# Substitutions in a minibinder against a Lipomycetaceae phospholipase/carboxylesterase/thioesterase domain-containing protein

The binder covers a surface built mostly from loops, where hydrophobic side chains lie among acidic residues and exposed backbone. This surface belongs to a phospholipase/carboxylesterase/thioesterase domain-containing protein from Lipomycetaceae, and the binder is a helical miniprotein of 64 residues. All structures and binding effects described here are computed, not measured.

Target sequence: MAPRLPTPADFPGGAVVSITPPPAGTDLTHAILLLHGIGDTISPFSTLASRLNLPRAAIIALQAPRQMPFDIGGFQWGDDIVFSKDPTNASESSDDDEFLSPDAQFSRSRMFLGDIIKQVLEKKCGFAASENVILWGYGQGGMAALDIATCRMNLCAVISVGGWIPSCIRPRDIIDLPRSTSVLICGGDTKSNITDERVKHAEELFKECRRIKFPMKGDLMPRNMDEMSPILRFLLRILVPEELEKQGYT

Starting binder: MSFSELEEKGEKKGIKSFSEFVKYVRKNPDDKELVNSLIFILELVELMYGSSAFAKKIKKIASQ

Predicted starting complex, target first:
């Protein structure tokens, strides 16, 4: 059965979503969830969704379920990240994410996103998670996307910009390795949280994992077509593989 | 240390906002629990989110 376009009514009460249908004249086959960063709202990703024009994809910008404390504003996917040692001594080359606690392994977001995928996207709308659901997350949203693909369910793909899998999530503790989700891990080429060690960690968990380095300081969402193009190529290989082949894309 | 933990600690002192937390710490450097909590959160923000709009927002509030 072909999936149907989600509507806001399909989602649990209190969930904040923005739904962009695929361009006119294309079939609907995939759902892409956009997951914003810590302290953000749905709004910038709703705007991004309207500009992507990805064929065959319903794009769902989803607001994180927890409000930031105090008057900081914006929303977050999981509990705050808790450090167990002095972060001023942290090194970019460190494999050890002992700064993260087990609660900061995104267990709450794993439950929230898992319920969205299972109860809304699969049950109500007909998207098969392992074949037709893609998560694209920024920062904390990228960490949440990688977490659910590692710990709870296989997906079609995960794109993470600035997110990684904490070292406390060890391959020996994960059922069904290697994970079948196709993973794209993105970050800047300088002052990035996406270290070689963190990419290697993801490569140990996922059958297909690719790395993109943006020409930027830090780990920002793409700001121009040169930075966006590798992500679009990854998505188009999934959405329109026959067209990508005709145009010579690898 | 988490932003939720920071909020909890601030509430015990009647602090209602992050900017008030920063002001309290500046006026009360001997309150080592709250001083250390703020230091950890700011280092977390720099280490995890350093170039992001969130980090800029937090640093702006912390600088007054």
């Amino acid at each position: 059965m072909a999936p149907r376009l989600p509507t806001p009514a399909d989602f649990p009460g209190g969930a904040v979503v923005s739904i962009t249908p695929p361009p006119a004249g294309t079939d609907l086959t995939h759902a892409i969830l956009l997951l914003h960063g810590i302290g953000d709202t749905i709004s910038p990703f709703s705007t991004l969704a309207s500009r992507l024009n990805l064929p065959r994809a319903a794009i769902i910008a989803l607001q994180a379920p927890r409000q930031m404390p105090f008057d900081i504003g914006g929303f977050q996917w999981g509990d705050d990240i808790v450090f167990s040692k002095d972060p001023t001594n942290a090194s970019e080359s460190s494999d050890d994410d002992e700064f993260l606690s087990p609660d900061a392994q995104f267990s709450r977001s794993r439950m929230f996103l898992g319920d969205i995928i299972k109860q809304v996207l699969e049950k109500k709308c007909g998207f098969a998670a392992s074949e037709n659901v893609i998560l694209w997350g920024y920062g904390q949203g990228g960490m949440a996307a990688l977490d659910i693909a590692t710990c709870r369910m296989n997906l079609c793909a995960v794109i993470s910009v600035g997110g990684w899998i904490p070292s406390c999530i060890r391959p020996r503790d994960i059922i069904d390795l290697p994970r079948s989700t196709s993973v794209l891990i993105c970050g800047g080429d300088t002052k990035s949280n996406i270290t070689d060690e963190r990419v290697k960690h993801a490569e140990e968990l996922f059958k297909e994992c690719r790395r993109i380095k943006f020409p930027m300081k830090g780990d920002l969402m793409p700001r121009n077509m040169d930075e966006m193009s590798p992500i679009l190529r990854f998505l188009l290989r999934i959405l329109v593989p026959e067209e990508l082949e005709k145009q010579g894309y690898t | 240390m988490s932003f939720s933990e920071l909020e909890e600690k601030g509430e015990k002192k009647g602090i209602k906002s992050f900017s008030e937390f920063v002001k309290y710490v500046r006026k009360n450097p001997d309150d080592k629990e709250l001083v250390n909590s703020l230091i950890f959160i700011l280092e977390l923000v720099e280490l995890m989110y350093g170039s992001s709009a969130f980090a800029k927002k937090i640093k702006k509030i912390a600088s007054q």

Each mutant is made from, and compared with, the incumbent, the best design so far. Residues belong to the binder unless identified as the target's.

Mutant 1. Where E43L and K57W are made, predicted affinity falls steeply. In the starting design, E43 on helix 3 touches target P87, while K57 on helix 4 hydrogen-bonds to the backbone of target I72 and G73. Tryptophan probably cannot reproduce those bonds, but the mutant has no reliable placement and neither substitution is isolated.

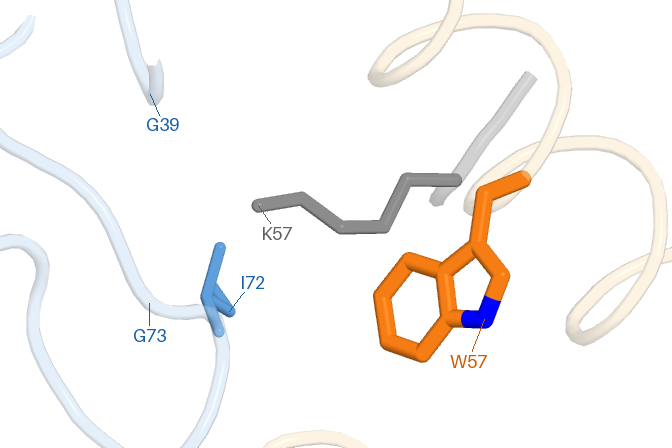
K57W, overlaid on the earlier pose near target G39, I72 and G73, with the old side chain gray, the new one orange and target residues blue. Each close-up shows one of several predicted models, with close polar atoms joined by dashes; a bond that most other predictions lack is treated as absent in the text.

Mutant 2. Computation for I15Q with I58Y gives much weaker binding. Loop residue I15 only grazes target F70, whereas I58 on helix 4 rests against target I72. No dependable complex emerges; tyrosine may be too bulky, or glutamine too polar.

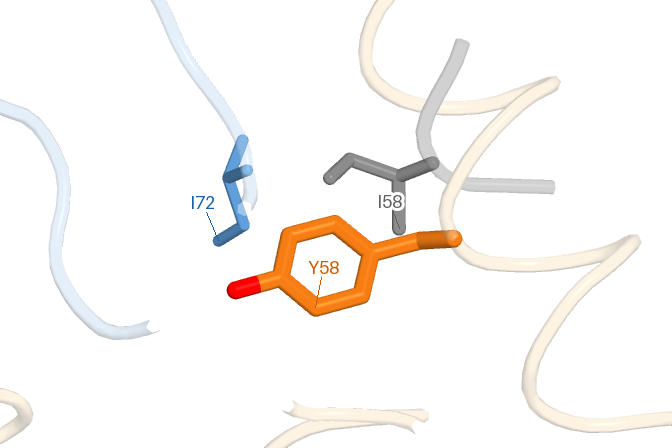
I58Y beside target I72.

Mutant 3. S17M with Y49Q pushes predicted binding downward. Both sit in loops. Position 17 keeps its contact with target D71, but position 49 leaves target I38 for target L220 and hydrogen bonds with target Y138 and D219. The binder shifts, and the new polar contacts may not repay the lost aromatic packing.

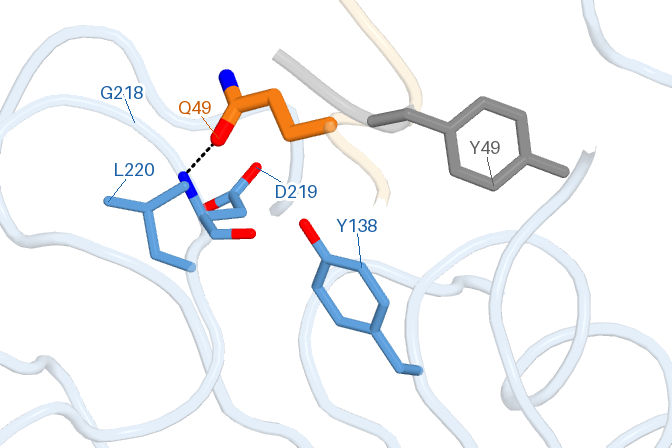
Y49Q near target Y138, D219 and L220, with the old binder overlaid on the new pose.

Mutant 4. For S51L, the modelled effect on binding is unfavorable. This loop serine lies against target G218 and hydrogen-bonds to the backbone of target D219. Leucine removes the hydroxyl and adds bulk, which may explain why the mutant cannot be placed with confidence.

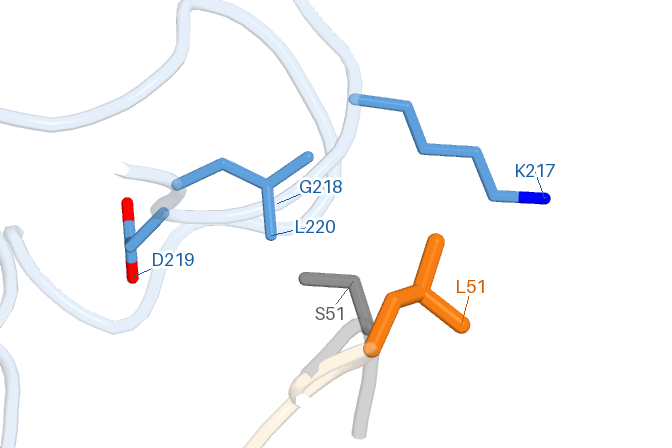
S51L, overlaid on the earlier pose near target G218 and D219.

Mutant 5. Where S2K and F3I are made, predicted affinity drops. Near the N-terminus, K2 still touches target D80 but loses serine's hydrogen bond. On helix 1, I3 gives up target M68 and I72, while its backbone gains bonds to target D80 and I81. The lost hydroxyl or the lost ring could each be responsible.

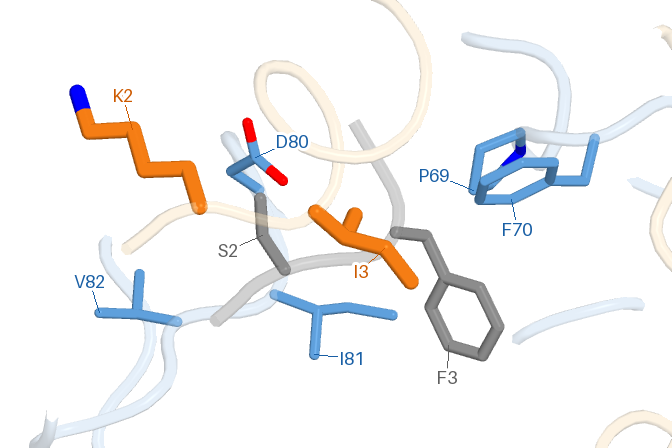
F3I and S2K near target P69, D80 and I81, with the old binder overlaid on the new pose.

Mutant 6. Weaker binding is computed for F18K. F18 on helix 2 nestles against target F70 and I72, and its backbone bonds to target D71. The mutant's position is uncertain, but a charged side chain plausibly suits this hydrophobic patch poorly.

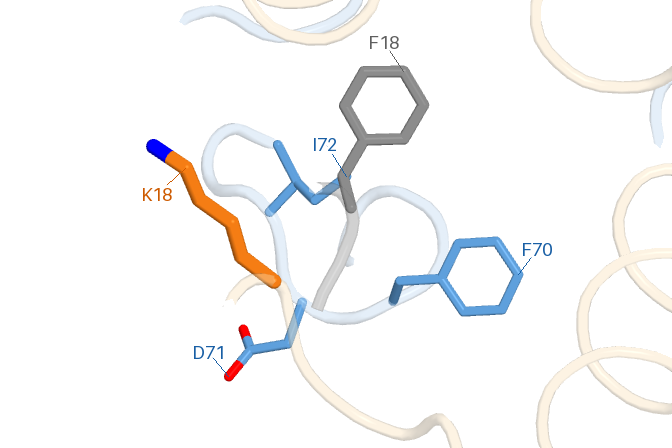
F18K beside target F70, D71 and I72.

Mutant 7. S51M drives predicted binding sharply downward, leaving no trustworthy pose. Methionine, like leucine, cannot supply serine's hydrogen bond to the backbone of target D219. Both results suggest that a large nonpolar side chain fits badly here.

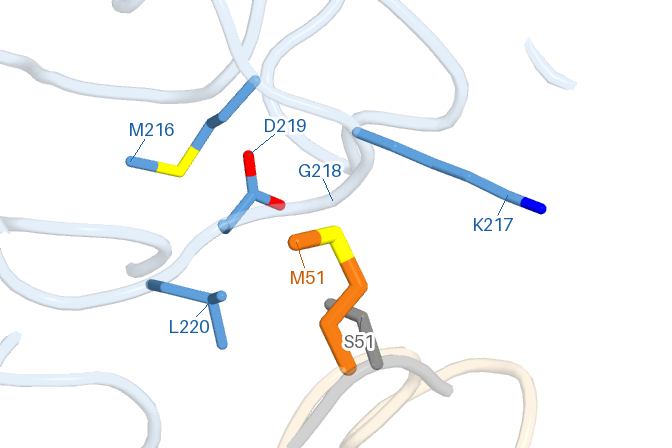
S51M, overlaid on the earlier pose near target G218, D219 and L220.

Mutant 8. The predicted effect of L44M is favorable, and this mutant becomes the incumbent. The helix 3 residue touches target I81 and F83 both before and after, so the contacts do not explain the gain. Flexible methionine may simply fit them better.

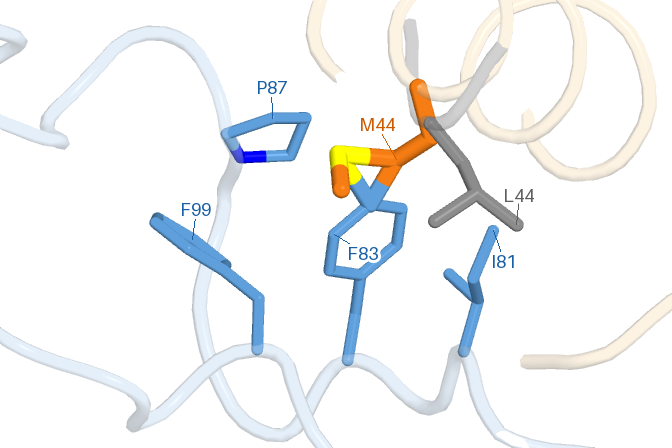
L44M among target I81, F83, P87 and F99.

Mutant 9. Where E7D and F40R are made, predicted affinity climbs, and both are carried forward. On helix 3, R40 keeps contact with target F83, exchanges target P87 for target S84 and F99, and forms a salt bridge with target E98. On helix 1, the shorter D7 still touches target F70 but loses the hydrogen bond to it and the contact with target P69. The binder also shifts, pairing the M1 backbone with target F83 and S84. The salt bridge is a plausible contributor, though this pair cannot establish that.

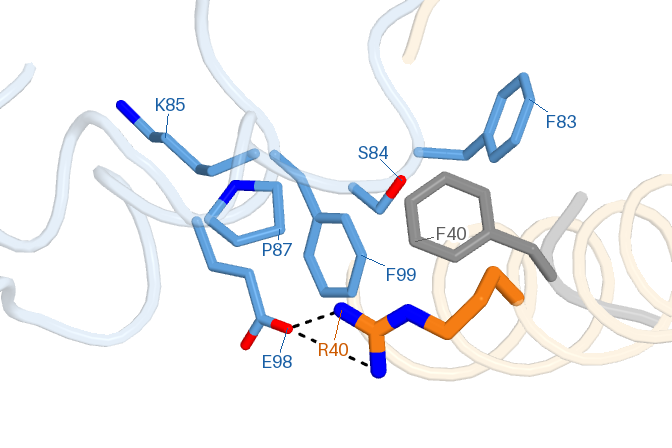
F40R near target F83, S84, E98 and F99.

Mutant 10. Computation for I41N with K57D gives far weaker binding. On helix 3, N41 retains little of isoleucine's packing against target F83. D57 loses lysine's packing and hydrogen bond with target I72, as expected of a short carboxylate that cannot donate to a backbone carbonyl. The binder moves and the M1 pairing is lost; either substitution could be the cause.

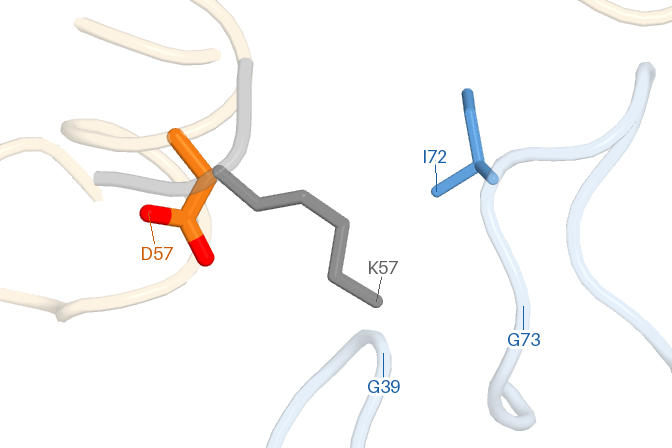
K57D near target G39, I72 and G73.

Mutant 11. The reversion R40F pushes predicted binding far downward. Phenylalanine touches target F83, P87, A90 and F99 but cannot form the salt bridge with target E98, and M1 loses its bonds to target S84. This single substitution isolates the value of R40, suggesting that charge pairing matters more here than extra hydrophobic contact.

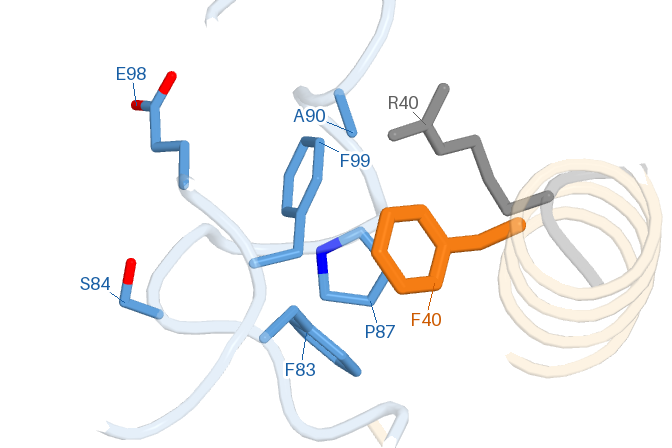
R40F near target F83, P87, A90, E98 and F99.

Mutant 12. For F54S with I58V, the modelled effect is strongly unfavorable. In the incumbent, F54 covers target I38, M68 and I72, and I58 also meets target I72. Shrinking both probably hollows out the hydrophobic face of helix 4, and no convincing complex is found.

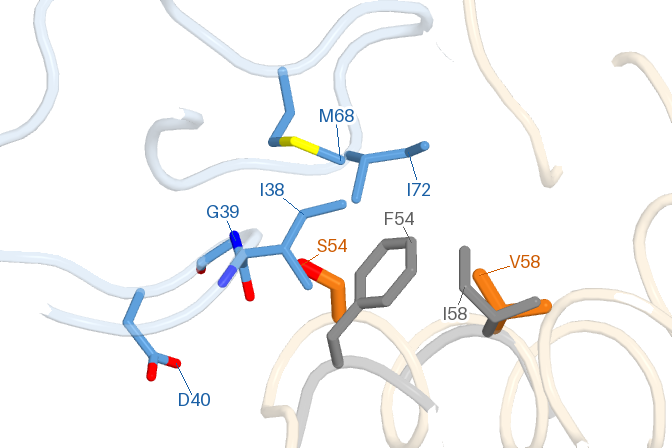
F54S and I58V, overlaid on the earlier pose near target I38, M68 and I72.

Mutant 13. Where G10L and L47K are made, predicted affinity rises, and both enter the incumbent. L10 on helix 1 reaches target F70, where glycine makes no lasting contact. K47 on helix 3 stays against target F99 and adds a salt bridge to target E98, although the earlier backbone bond to target N193 is absent. Lysine's long stem and charged tip seem suited to these aromatic and acidic neighbors, but either substitution may supply the gain.

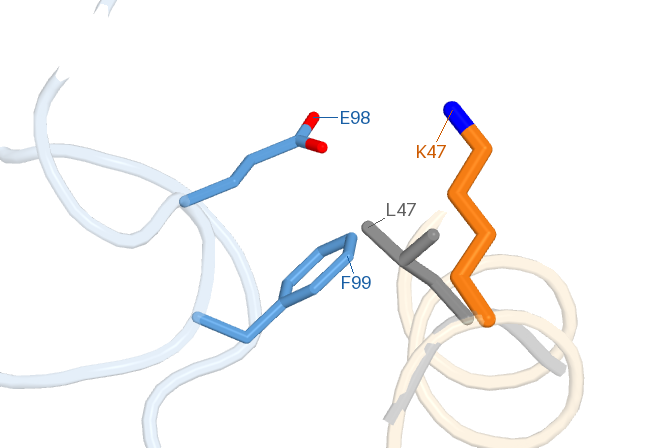
L47K beside target E98 and F99.

Mutant 14. Much weaker binding is computed for R40M with K47R. R47 preserves lysine's contacts, whereas M40 still touches target F83 but loses both the hydrogen bond to its backbone and the salt bridge to target E98. In light of R40F, position 40 is the likelier cause.

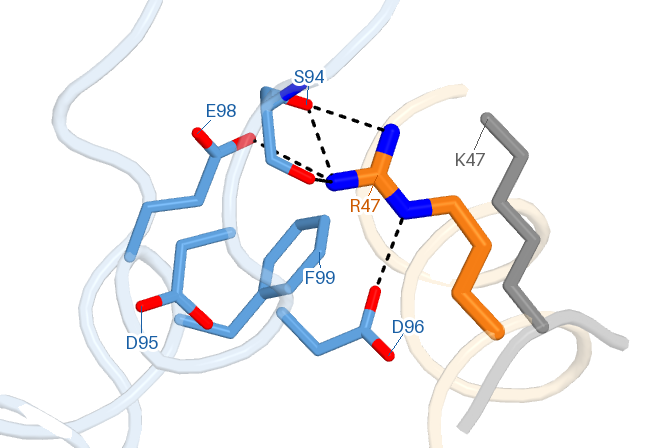
K47R near target D96, E98 and F99.

Mutant 15. L6R with E43L sends predicted binding steeply downward, and the binder's placement becomes unreliable. L6 on helix 1 lies against target F70 and F83, where a charge is probably unwelcome. Removing E43 might be expected to ease repulsion from target E98, yet both mutants containing E43L fare badly, so it may carry a cost of its own.

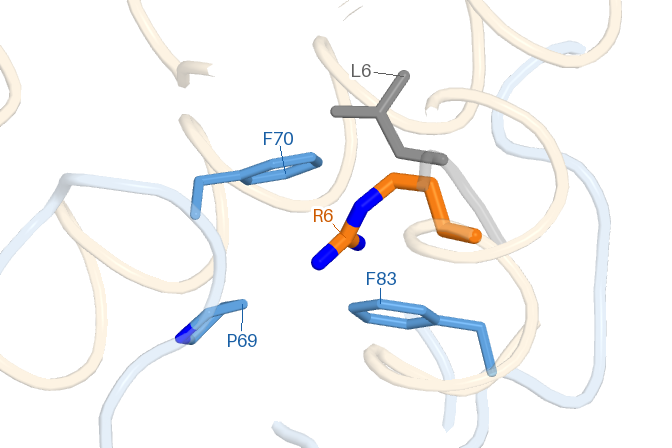
L6R near target P69, F70 and F83.

Mutant 16. The predicted effect of K47R with F54V is strongly unfavorable. V54 touches only target G39, abandoning the ring's contacts with target I38, M68, I72 and I81. The binder shifts, and R47 moves from target E98 and F99 to target D96. Loss of the ring is a plausible cause, although K47R is never tested alone.

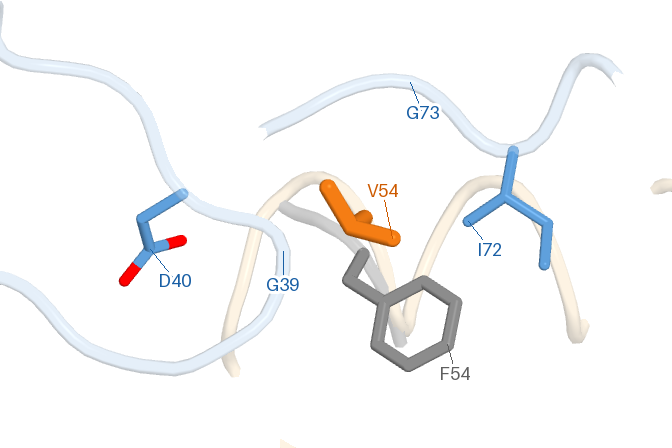
F54V near target G39, D40 and I72, with the old binder overlaid on the new pose.

The best design overall is mutant 13, which carries E7D, G10L, F40R, L44M and L47K and is predicted to bind far better than the starting binder.

Final binder: MSFSELDEKLEKKGIKSFSEFVKYVRKNPDDKELVNSLIRILEMVEKMYGSSAFAKKIKKIASQ

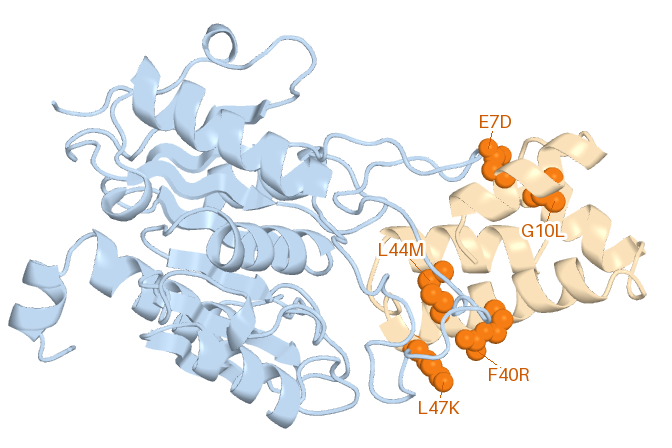
The final complex, with the target pale blue, the binder pale orange and side chains that differ from the start as orange spheres.

The predictions favor a hydrophobic face spread across the target's loops. F3, L6, L10 and F18 gather around target F70, while I41 and M44 cover target F83, with methionine preferred to leucine at position 44. The F54 ring spans target I38, M68, I72 and I81, with I58 alongside. Several of these preferences rest on paired substitutions and remain inferences.

Among polar contacts, the clearest preference is for arginine at position 40, paired with target E98, which K47 also engages. The predictions further favor a small serine at position 51 and, less certainly, serine at position 2 beside target D80 and lysine at position 57 reaching the target backbone. They disfavor replacing R40 with a nonpolar residue, placing bulky hydrophobic side chains at position 51, introducing charge into the hydrophobic face, and shrinking its aromatic side chains at positions 3 and 54.